# Designing a minibinder against a lipocalin-like protein

A surface that mixes oily side chains with acidic and other polar groups poses a chemical dilemma. Covering the oily parts releases ordered water, but any polar group buried along with them loses its hydrogen bonds to the solvent. Such a site, built from strands and loops, lay on the target, a lipocalin-like domain-containing protein from a Myxococcales bacterium.

Target sequence: MRIVSILFAFTLLTACASEHESLQGTWSTNFDTEETITEDAWGANTIDQWDASTNTVIVRTPDDAEWSPGTYSKIIYTDPVEESFYYCIAAFGKETAEAALNEEVSVDDSDPDNAGCGDFAWTKMTLK

The binder was a 64-residue miniprotein with two helices.

Starting sequence: QNPSIFPLTPLMEGVNGLIIKARKEREEAEKKNPKKAKELFIIEKELEKILDFLKRLAQEVQKQ

Computed backbone of the complex, before any changes:
């Protein structure tokens, strides 16, 4: 029982980490900017949590940032298809990771070029 | 370390979304309400200028 439970937990964590790993790279956005995702960072923000089972990432803006220093944001992302994926900033600039995670925003990934990030379109990432 | 553009991303998402909404409403109005369509086109173009400015600002932030 205990050994099986531990193996099950490790399997879930490994699957979650593999999707994080698959999104690592340098991407061009539909705003003509560039963003690099690594094990520890999404652009200049540090990754606080990555939950691949819900496609949710919590990031923290560094304390020395000019704007929104030390705050947390929630990113919801789509699974990549043909070297592209979309993301939505579903919470921005929260005082704690819990506040960012618990922010309720309407998110619908069925037409991300045009809608579903709250009232707006998603950000498109295309692998460079 | 590169400065974060993340403060600009939600703003660009919002302005881009407003452009999409204005364009859709303009296209729906073109036959039935040409005056409204002209007003929406002006709004659409002003929002495009704002988005272009934000894109340039984001690119400048990334170069630093």
């Amino acid at each position: 029982m205990r050994i099986v439970s531990i193996l099950f937990a490790f399997t879930l964590l490994t699957a979650c980490a593999s999707e994080h790993e698959s999104l690592q790279g340098t991407w061009s956005t539909n705003f003509d900017t560039e963003e690099t995702i690594t094990e520890d960072a999404w652009g200049a923000n540090t990754i606080d949590q990555w939950d691949a089972s819900t496609n949710t990432v919590i990031v923290r803006t560094p304390d020395d940032a000019e704007w929104s220093p030390g705050t947390y944001s929630k990113i919801i992302y789509t699974d990549p298809v043909e070297e592209s994926f979309y993301y939505c900033i579903a919470a921005f600039g929260k005082e704690t990771a819990e506040a960012a995670l618990n922010e309720e925003v309407s998110v619908d990934d069925s037409d991300p070029d045009n809608a579903g990030c709250g009232d707006f379109a998603w950000t498109k990432m295309t692998l460079k | 370390q590169n400065p974060s553009i993340f403060p600009l991303t939600p703003l660009m998402e919002g302005v881009n979304g407003l452009i999409i909404k204005a364009r859709k409403e303009r296209e729906e109005a073109e036959k039935k309400n040409p005056k409204k369509a002209k007003e929406l086109f002006i709004i659409e173009k002003e929002l495009e200028k704002i988005l272009d400015f934000l894109k340039r600002l984001a690119q400048e932030v990334q170069k630093q």

All structures and outcomes here came from prediction, and none was checked by experiment. In each round, a script made substitutions in the working design, meaning the best binder found up to that point. The starting design could not be placed on the target with confidence.

## Round 1: Glu13→Tyr

Glu13, in the binder's first helix, had no assignable partners when it was changed to tyrosine. The binder ended up binding worse in the prediction. Its placement remained uncertain, so no contacts could explain the result, and the starting design was retained.

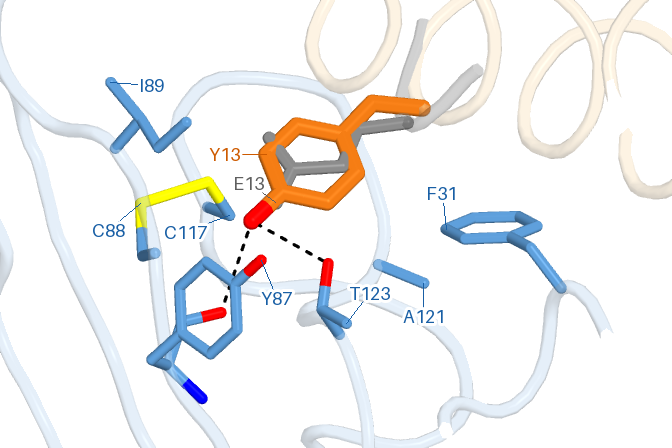
Glu13→Tyr, with the old side chain in gray, the new one in orange and target residues, including Phe31, Tyr87 and Ile89, in blue. The close-ups each come from a single predicted structure, whose polar contacts are dashed; the text counts only contacts that most of the models share.

## Round 2: Asn2→Asp and Phe6→Ile

The binder's loop residue Asn2 became aspartate, and Phe6 in the first helix became isoleucine; neither had reliable contacts beforehand. The pair appeared detrimental to predicted binding and was dropped. No dependable arrangement emerged to suggest why.

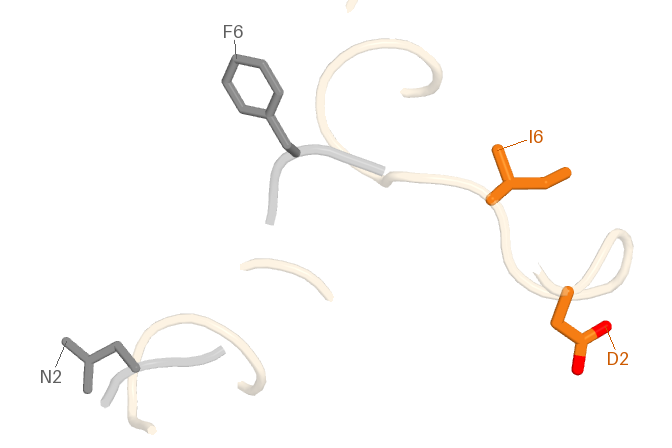
Asn2→Asp and Phe6→Ile, with the old binder superimposed on the new pose and no target residue near enough to draw.

## Round 3: Glu13→Leu

Leucine next replaced binder Glu13, whose partners were still undefined. Relative to the working design, this seemed to disfavor the modelled complex, which again lacked a settled geometry. Simply trading the charge for hydrocarbon was apparently no remedy, and leucine was discarded.

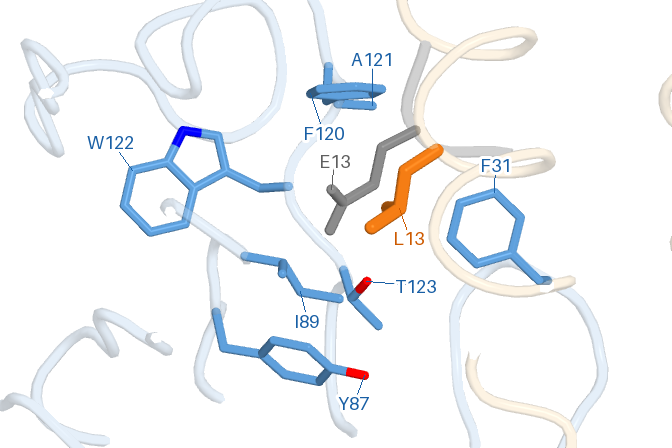
Glu13→Leu among target residues including Phe31, Ile89 and Phe120.

## Round 4: Glu13→Gln and Lys63→Ala

Binder Glu13 became glutamine, while Lys63, near the end of the second helix, became alanine. Neither old residue had established contacts. Owing to the pair, the predicted complex strengthened greatly, and both substitutions entered the working design.

Gln13 nestled against the target's Phe31, Ile89, Phe120 and Ala121. It hydrogen-bonded to Thr123 and to the backbone of Tyr87 and Ile89, and its own backbone bonded to that of Ala121. Ala63 made no lasting contact. An amide can both donate and accept hydrogen bonds, so it plausibly suited this sheltered spot better than a carboxylate, although the two substitutions were not tested separately.

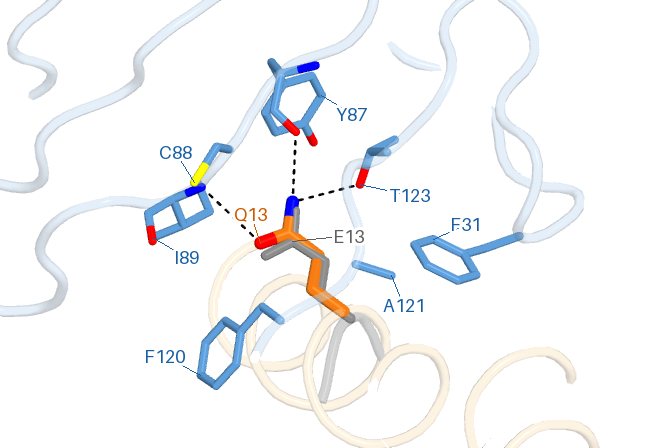
Glu13→Gln with target residues including Tyr87, Ile89, Ala121 and Thr123.

## Round 5: Ile5→Val and Asn16→Asp

In the first helix, valine replaced Ile5, which had touched target Thr33, and aspartate replaced Asn16, which had rested on target Phe31 and Ala121. According to the prediction, this variant bound worse than the working design, and it was set aside.

Val5 had no consistent partner, Asp16 kept the old neighbors, and a salt bridge between binder Lys55 and target Asp32 disappeared. Either the shorter side chain or the new charge beside a nonpolar surface could have been responsible.

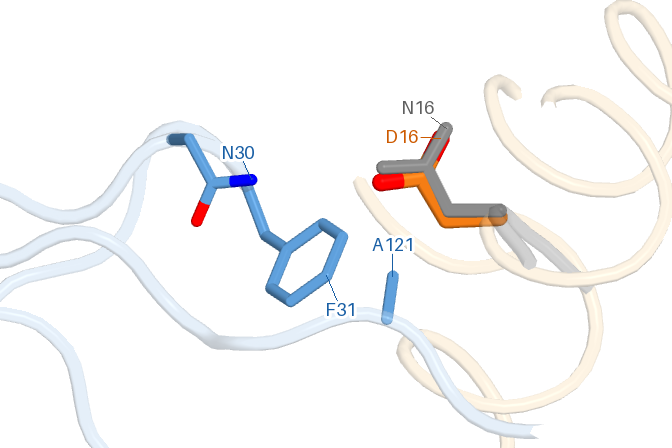
Asn16→Asp beside target Asn30, Phe31 and Ala121.

## Round 6: Ser4→Thr

Ser4, early in the first helix, only grazed target Ala44 and Asn45. With threonine there, the complex was expected to be less stable, so serine stayed. Thr4 brushed the same two residues, leaving the decline unexplained by contacts.

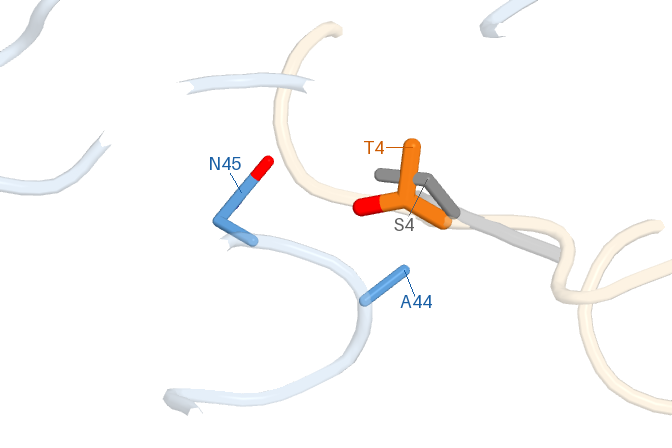
Ser4→Thr beside target Ala44 and Asn45.

## Round 7: Pro10→Ala and Gln13→Leu

Alanine replaced first-helix Pro10, which had leaned on target Phe92, and leucine replaced Gln13, with its bonds to target Tyr87, Ile89 and Thr123. The binder ended up with far worse predicted binding, and neither change was kept.

It could no longer be positioned reliably. Leucine's inability to form side-chain hydrogen bonds offered a plausible reason, but this round alone could not divide the blame.

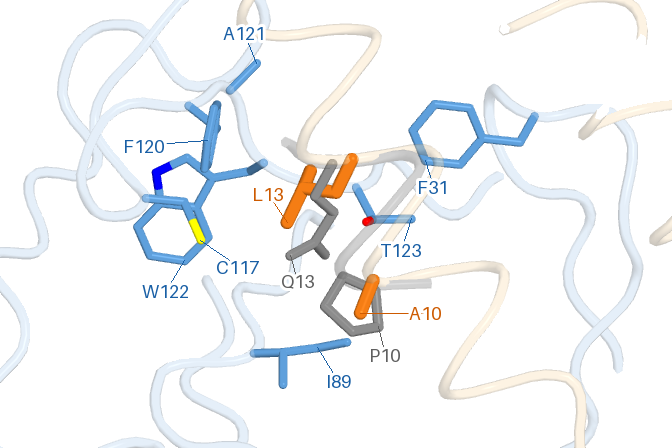
Pro10→Ala and Gln13→Leu with target residues including Phe31, Ile89 and Thr123.

## Round 8: Pro10→Leu

Binder Pro10, still against target Phe92, was changed to leucine. The substitution appeared beneficial to predicted binding and joined the working design.

Leu10 reached target Ile89 and Phe120 as well as Phe92. Binder Ser4 gained a hydrogen bond to target Asn45, while binder Phe6 left target Asn45 and Phe92 and met Ile75. Leucine matched its oily surroundings, but the benefit may have come from removing proline, which lacks the backbone NH used in helical hydrogen bonds.

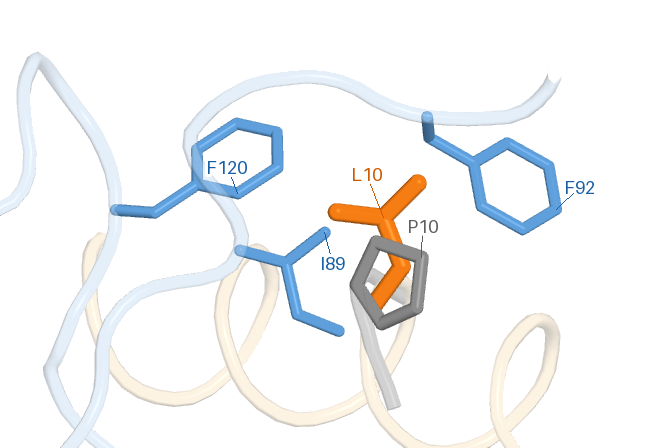
Pro10→Leu with target Ile89, Phe92 and Phe120.

## Round 9: Leu10→Ala

Binder Leu10, spanning target Ile89, Phe92 and Phe120, was trimmed to alanine. Relative to the working design, this seemed to leave modelled complex formation essentially unaffected, and leucine remained.

Ala10 touched only Phe92, while binder Phe6 picked up target Val59 and binder Val61 met target Trp67. Since both alanine and leucine favor helices, the tie suggested that backbone behavior mattered more here than side-chain reach.

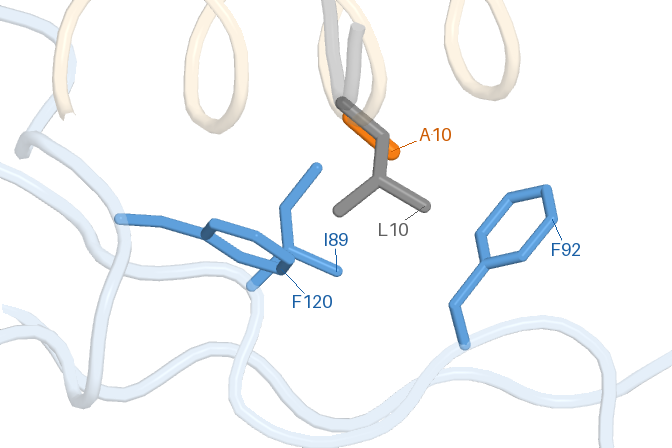
Leu10→Ala with target Ile89, Phe92 and Phe120.

## Round 10: Phe6→Trp

Binder Phe6 sat among target Trp42, Ser73, Ile75 and Ile89 before becoming tryptophan. Owing to this substitution, the computed complex weakened, so phenylalanine was retained.

Trp6 hydrogen-bonded to target Glu35 and Tyr87 and contacted Trp42, Val59, Ile75, Ile89 and Phe92. Despite some further gains elsewhere, binder Ser4, Pro7 and Thr9 lost their respective contacts with target Asn45, Phe92 and Ile89. The larger ring may have won its interactions by unseating its neighbors.

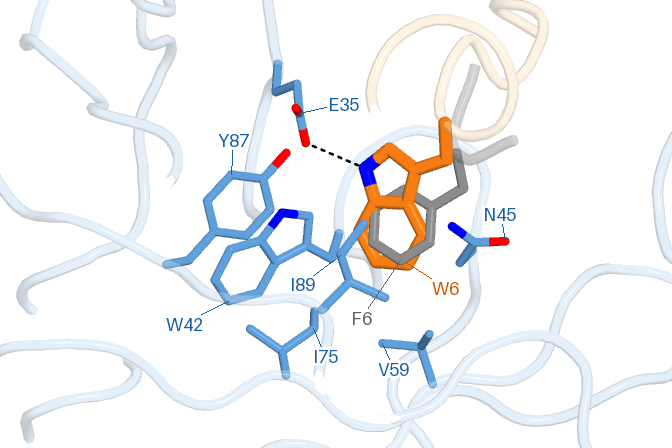
Phe6→Trp among target residues including Glu35, Trp42, Ile75 and Tyr87.

## Round 11: Leu10→Tyr and Lys55→Pro

Tyrosine replaced binder Leu10, which lay on target Ile89, Phe92 and Phe120, and proline replaced second-helix Lys55, which lay on target Phe31. According to the prediction, the variant bound far worse than the working design, and it was rejected.

Both new residues kept those partners, but binder Ile20, Gln59 and Gln62 parted from target Asn114, Asp32 and Thr33, respectively. Proline may have distorted the second helix, though a cost from tyrosine could not be excluded.

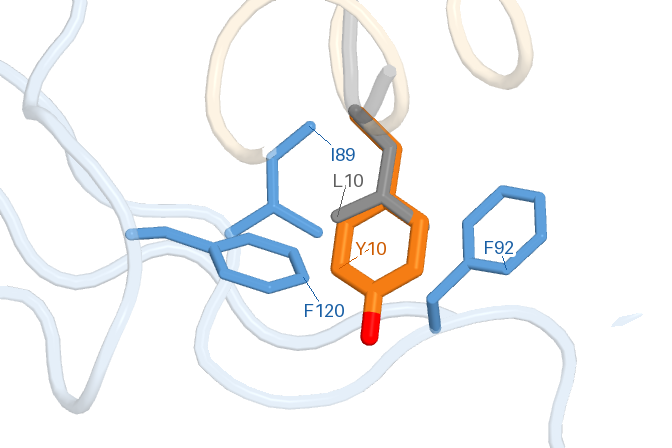
Leu10→Tyr with target Ile89, Phe92 and Phe120.

## Round 12: Pro7→Phe

Pro7, in the first helix, touched target Trp67 and Phe92. Once the binder acquired phenylalanine there, the complex was expected to be more stable, and the substitution was carried forward.

Phe7 met the same two rings, probably offering them a broader nonpolar face. Binder Gln1 settled against target Gly43 and Ala44, and binder Pro3 against Ala44. Meanwhile, binder Ser4 lost its bond to target Asn45, and binder Ile5 left target Thr33.

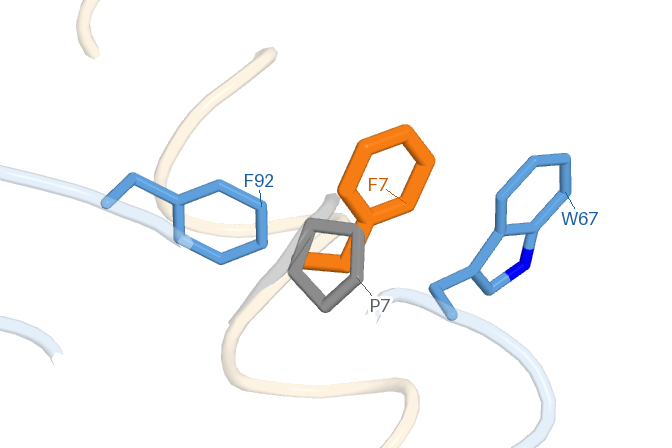
Pro7→Phe with target Trp67 and Phe92.

## Round 13: Leu10→Met

Methionine took the place of binder Leu10 beside target Ile89, Phe92 and Phe120. The binder ended up binding about as well as before in the model, so leucine stayed.

Met10 kept Phe92 and Phe120 but missed Ile89. Binder Gln1 gained a hydrogen bond to the backbone of target Thr36, while binder Thr9 left target Tyr87. Position 10 again seemed tolerant of a nonpolar, helix-friendly alternative.

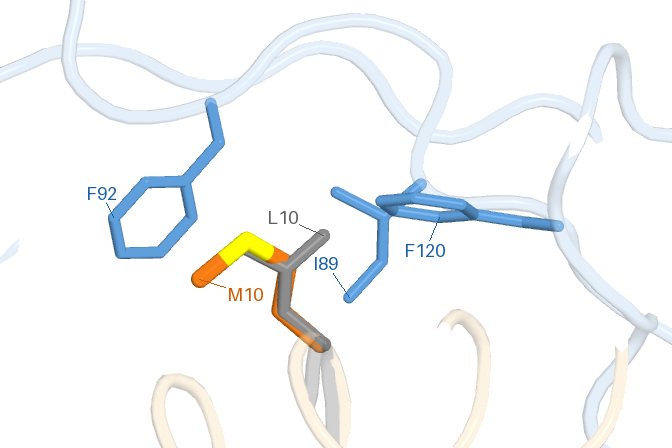
Leu10→Met with target Ile89, Phe92 and Phe120.

## Round 14: Gln13→Phe

Binder Gln13, hydrogen-bonded to target Tyr87, Ile89, Ala121 and Thr123, became phenylalanine. This appeared detrimental to computed binding and was not adopted.

Phe13 pressed against target Phe31, Cys117, Phe120 and Ala121 but made none of those bonds, and binder Thr9, Leu10 and Asn16 each lost a contact. This single substitution suggested that, despite the surrounding rings, the spot favored a side chain able to satisfy its polar groups.

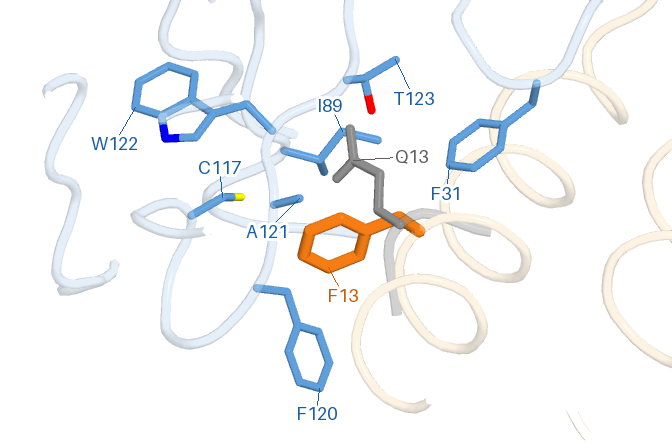
Gln13→Phe among target residues including Phe31, Cys117, Phe120 and Ala121.

## Round 15: Leu10→Arg and Met12→Ile

Arginine replaced binder Leu10 at target Ile89, Phe92 and Phe120, and isoleucine replaced first-helix Met12 at target Phe31. Relative to the working design, the pair seemed to disfavor predicted complex formation strongly, and it was dropped.

Both residues kept their neighbors, and Arg10 added a hydrogen bond to the backbone of Ile89. However, binder Gln13 lost its packing against Ile89, and binder Leu51 left Phe31. A charge in oily surroundings, a β-branched residue in the helix, or both could have been costly.

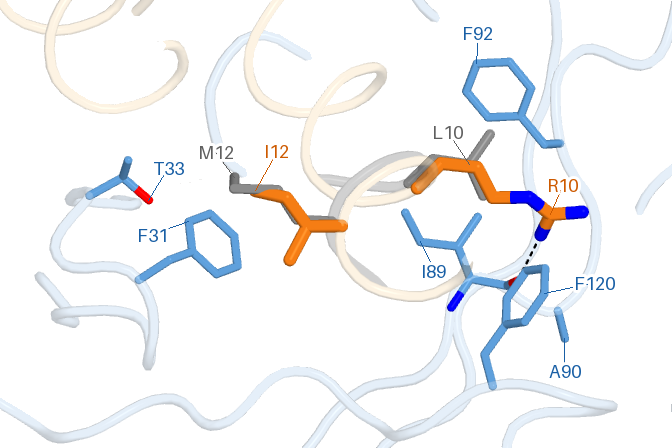
Leu10→Arg and Met12→Ile with target residues including Phe31, Ile89, Phe92 and Phe120.

## Round 16: Phe7→Tyr and Lys55→Tyr

Tyrosines replaced binder Phe7, against target Trp67 and Phe92, and binder Lys55, against target Phe31. Owing to these substitutions, the modelled complex weakened, and the working design stood.

Both kept their packing partners, and Tyr55 added a hydrogen bond to the backbone of target Asn30. The contacts neither explained the decline nor singled out either tyrosine.

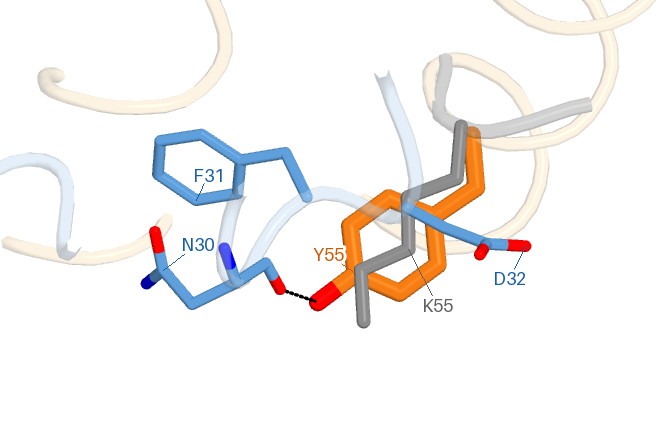
Lys55→Tyr beside target Asn30, Phe31 and Asp32.

## Round 17: Phe7→Gln

Binder Phe7, resting on target Trp67 and Phe92, became glutamine. According to the prediction, this variant bound far worse than the working design, so phenylalanine remained.

Gln7 still touched both rings and hydrogen-bonded to target Ser68 and the backbone of Trp67. The binder's N-terminus left target Gly43 and Ala44 and bonded to Glu66 and Trp67. These new bonds, probably competing with water, apparently could not replace an aromatic face.

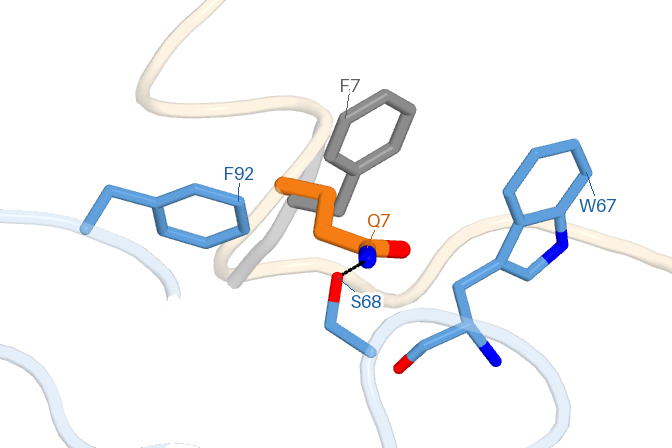
Phe7→Gln with target Trp67, Ser68 and Phe92.

## Round 18: Phe7→Leu and Gln13→Val

Leucine replaced binder Phe7 beside target Trp67 and Phe92, and valine replaced binder Gln13, which had bonded to target Tyr87, Ile89, Ala121 and Thr123. With both substitutions, the complex was expected to be less stable, and neither was kept.

Leu7 retained both partners, but Val13 touched only target Phe31 and Phe120 and formed no hydrogen bonds to the target. Binder Phe6, Thr9 and Leu10 each lost a contact. The missing polar network was a plausible cause, though losing the ring at position 7 may also have mattered.

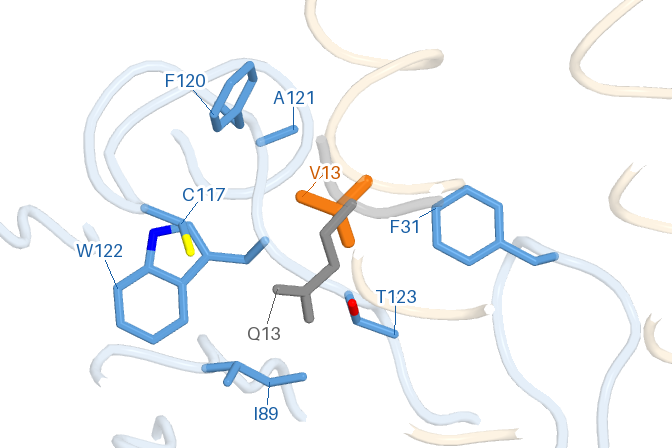
Gln13→Val among target residues including Phe31, Ile89, Phe120 and Thr123.

## The resulting design

The best design was the one from round 12, carrying Pro7→Phe, Pro10→Leu, Glu13→Gln and Lys63→Ala. It was predicted to bind far better than the start, with a confidently modelled interface.

Final sequence: QNPSIFFLTLLMQGVNGLIIKARKEREEAEKKNPKKAKELFIIEKELEKILDFLKRLAQEVQAQ

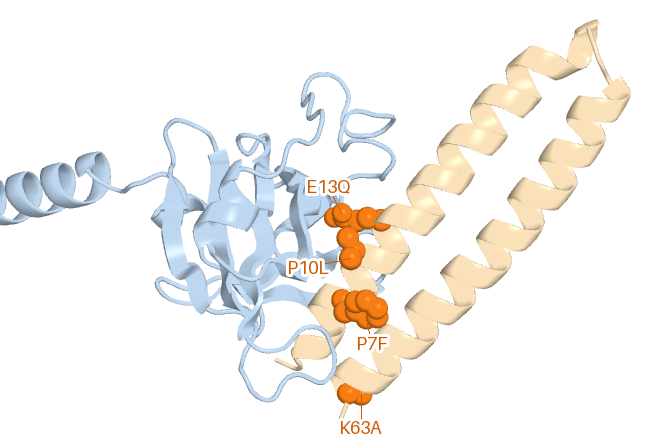
The whole final complex, with the target in pale blue, the binder in pale orange and side chains that differ from the start as orange spheres.

## What the target wanted from a binder

The predictions favored a largely nonpolar first-helix face with one polar anchor, Gln13, whose amide could engage the target's backbone and Thr123. They favored phenylalanine at binder position 6, near target Ile75 and Ile89, and at position 7, against target Trp67 and Phe92. Position 10 accepted leucine, alanine or methionine about equally. Binder Met12, Asn16, Leu51 and Lys55 surrounded target Phe31, while binder Gln59 and Gln62 bonded to the backbone of target Asp32 and Glu34, although none of these was tested alone.

The predictions argued against replacing Gln13 with a hydrophobic residue, enlarging Phe6 to tryptophan, putting glutamine at position 7 or threonine at position 4, and leaving proline at 7 or 10. Arginine at 10 and proline at 55 were suspect, but only on evidence from paired substitutions. Extra hydrogen bonds alone did not ensure better predicted binding; what seemed to count was matching each side chain to its surroundings.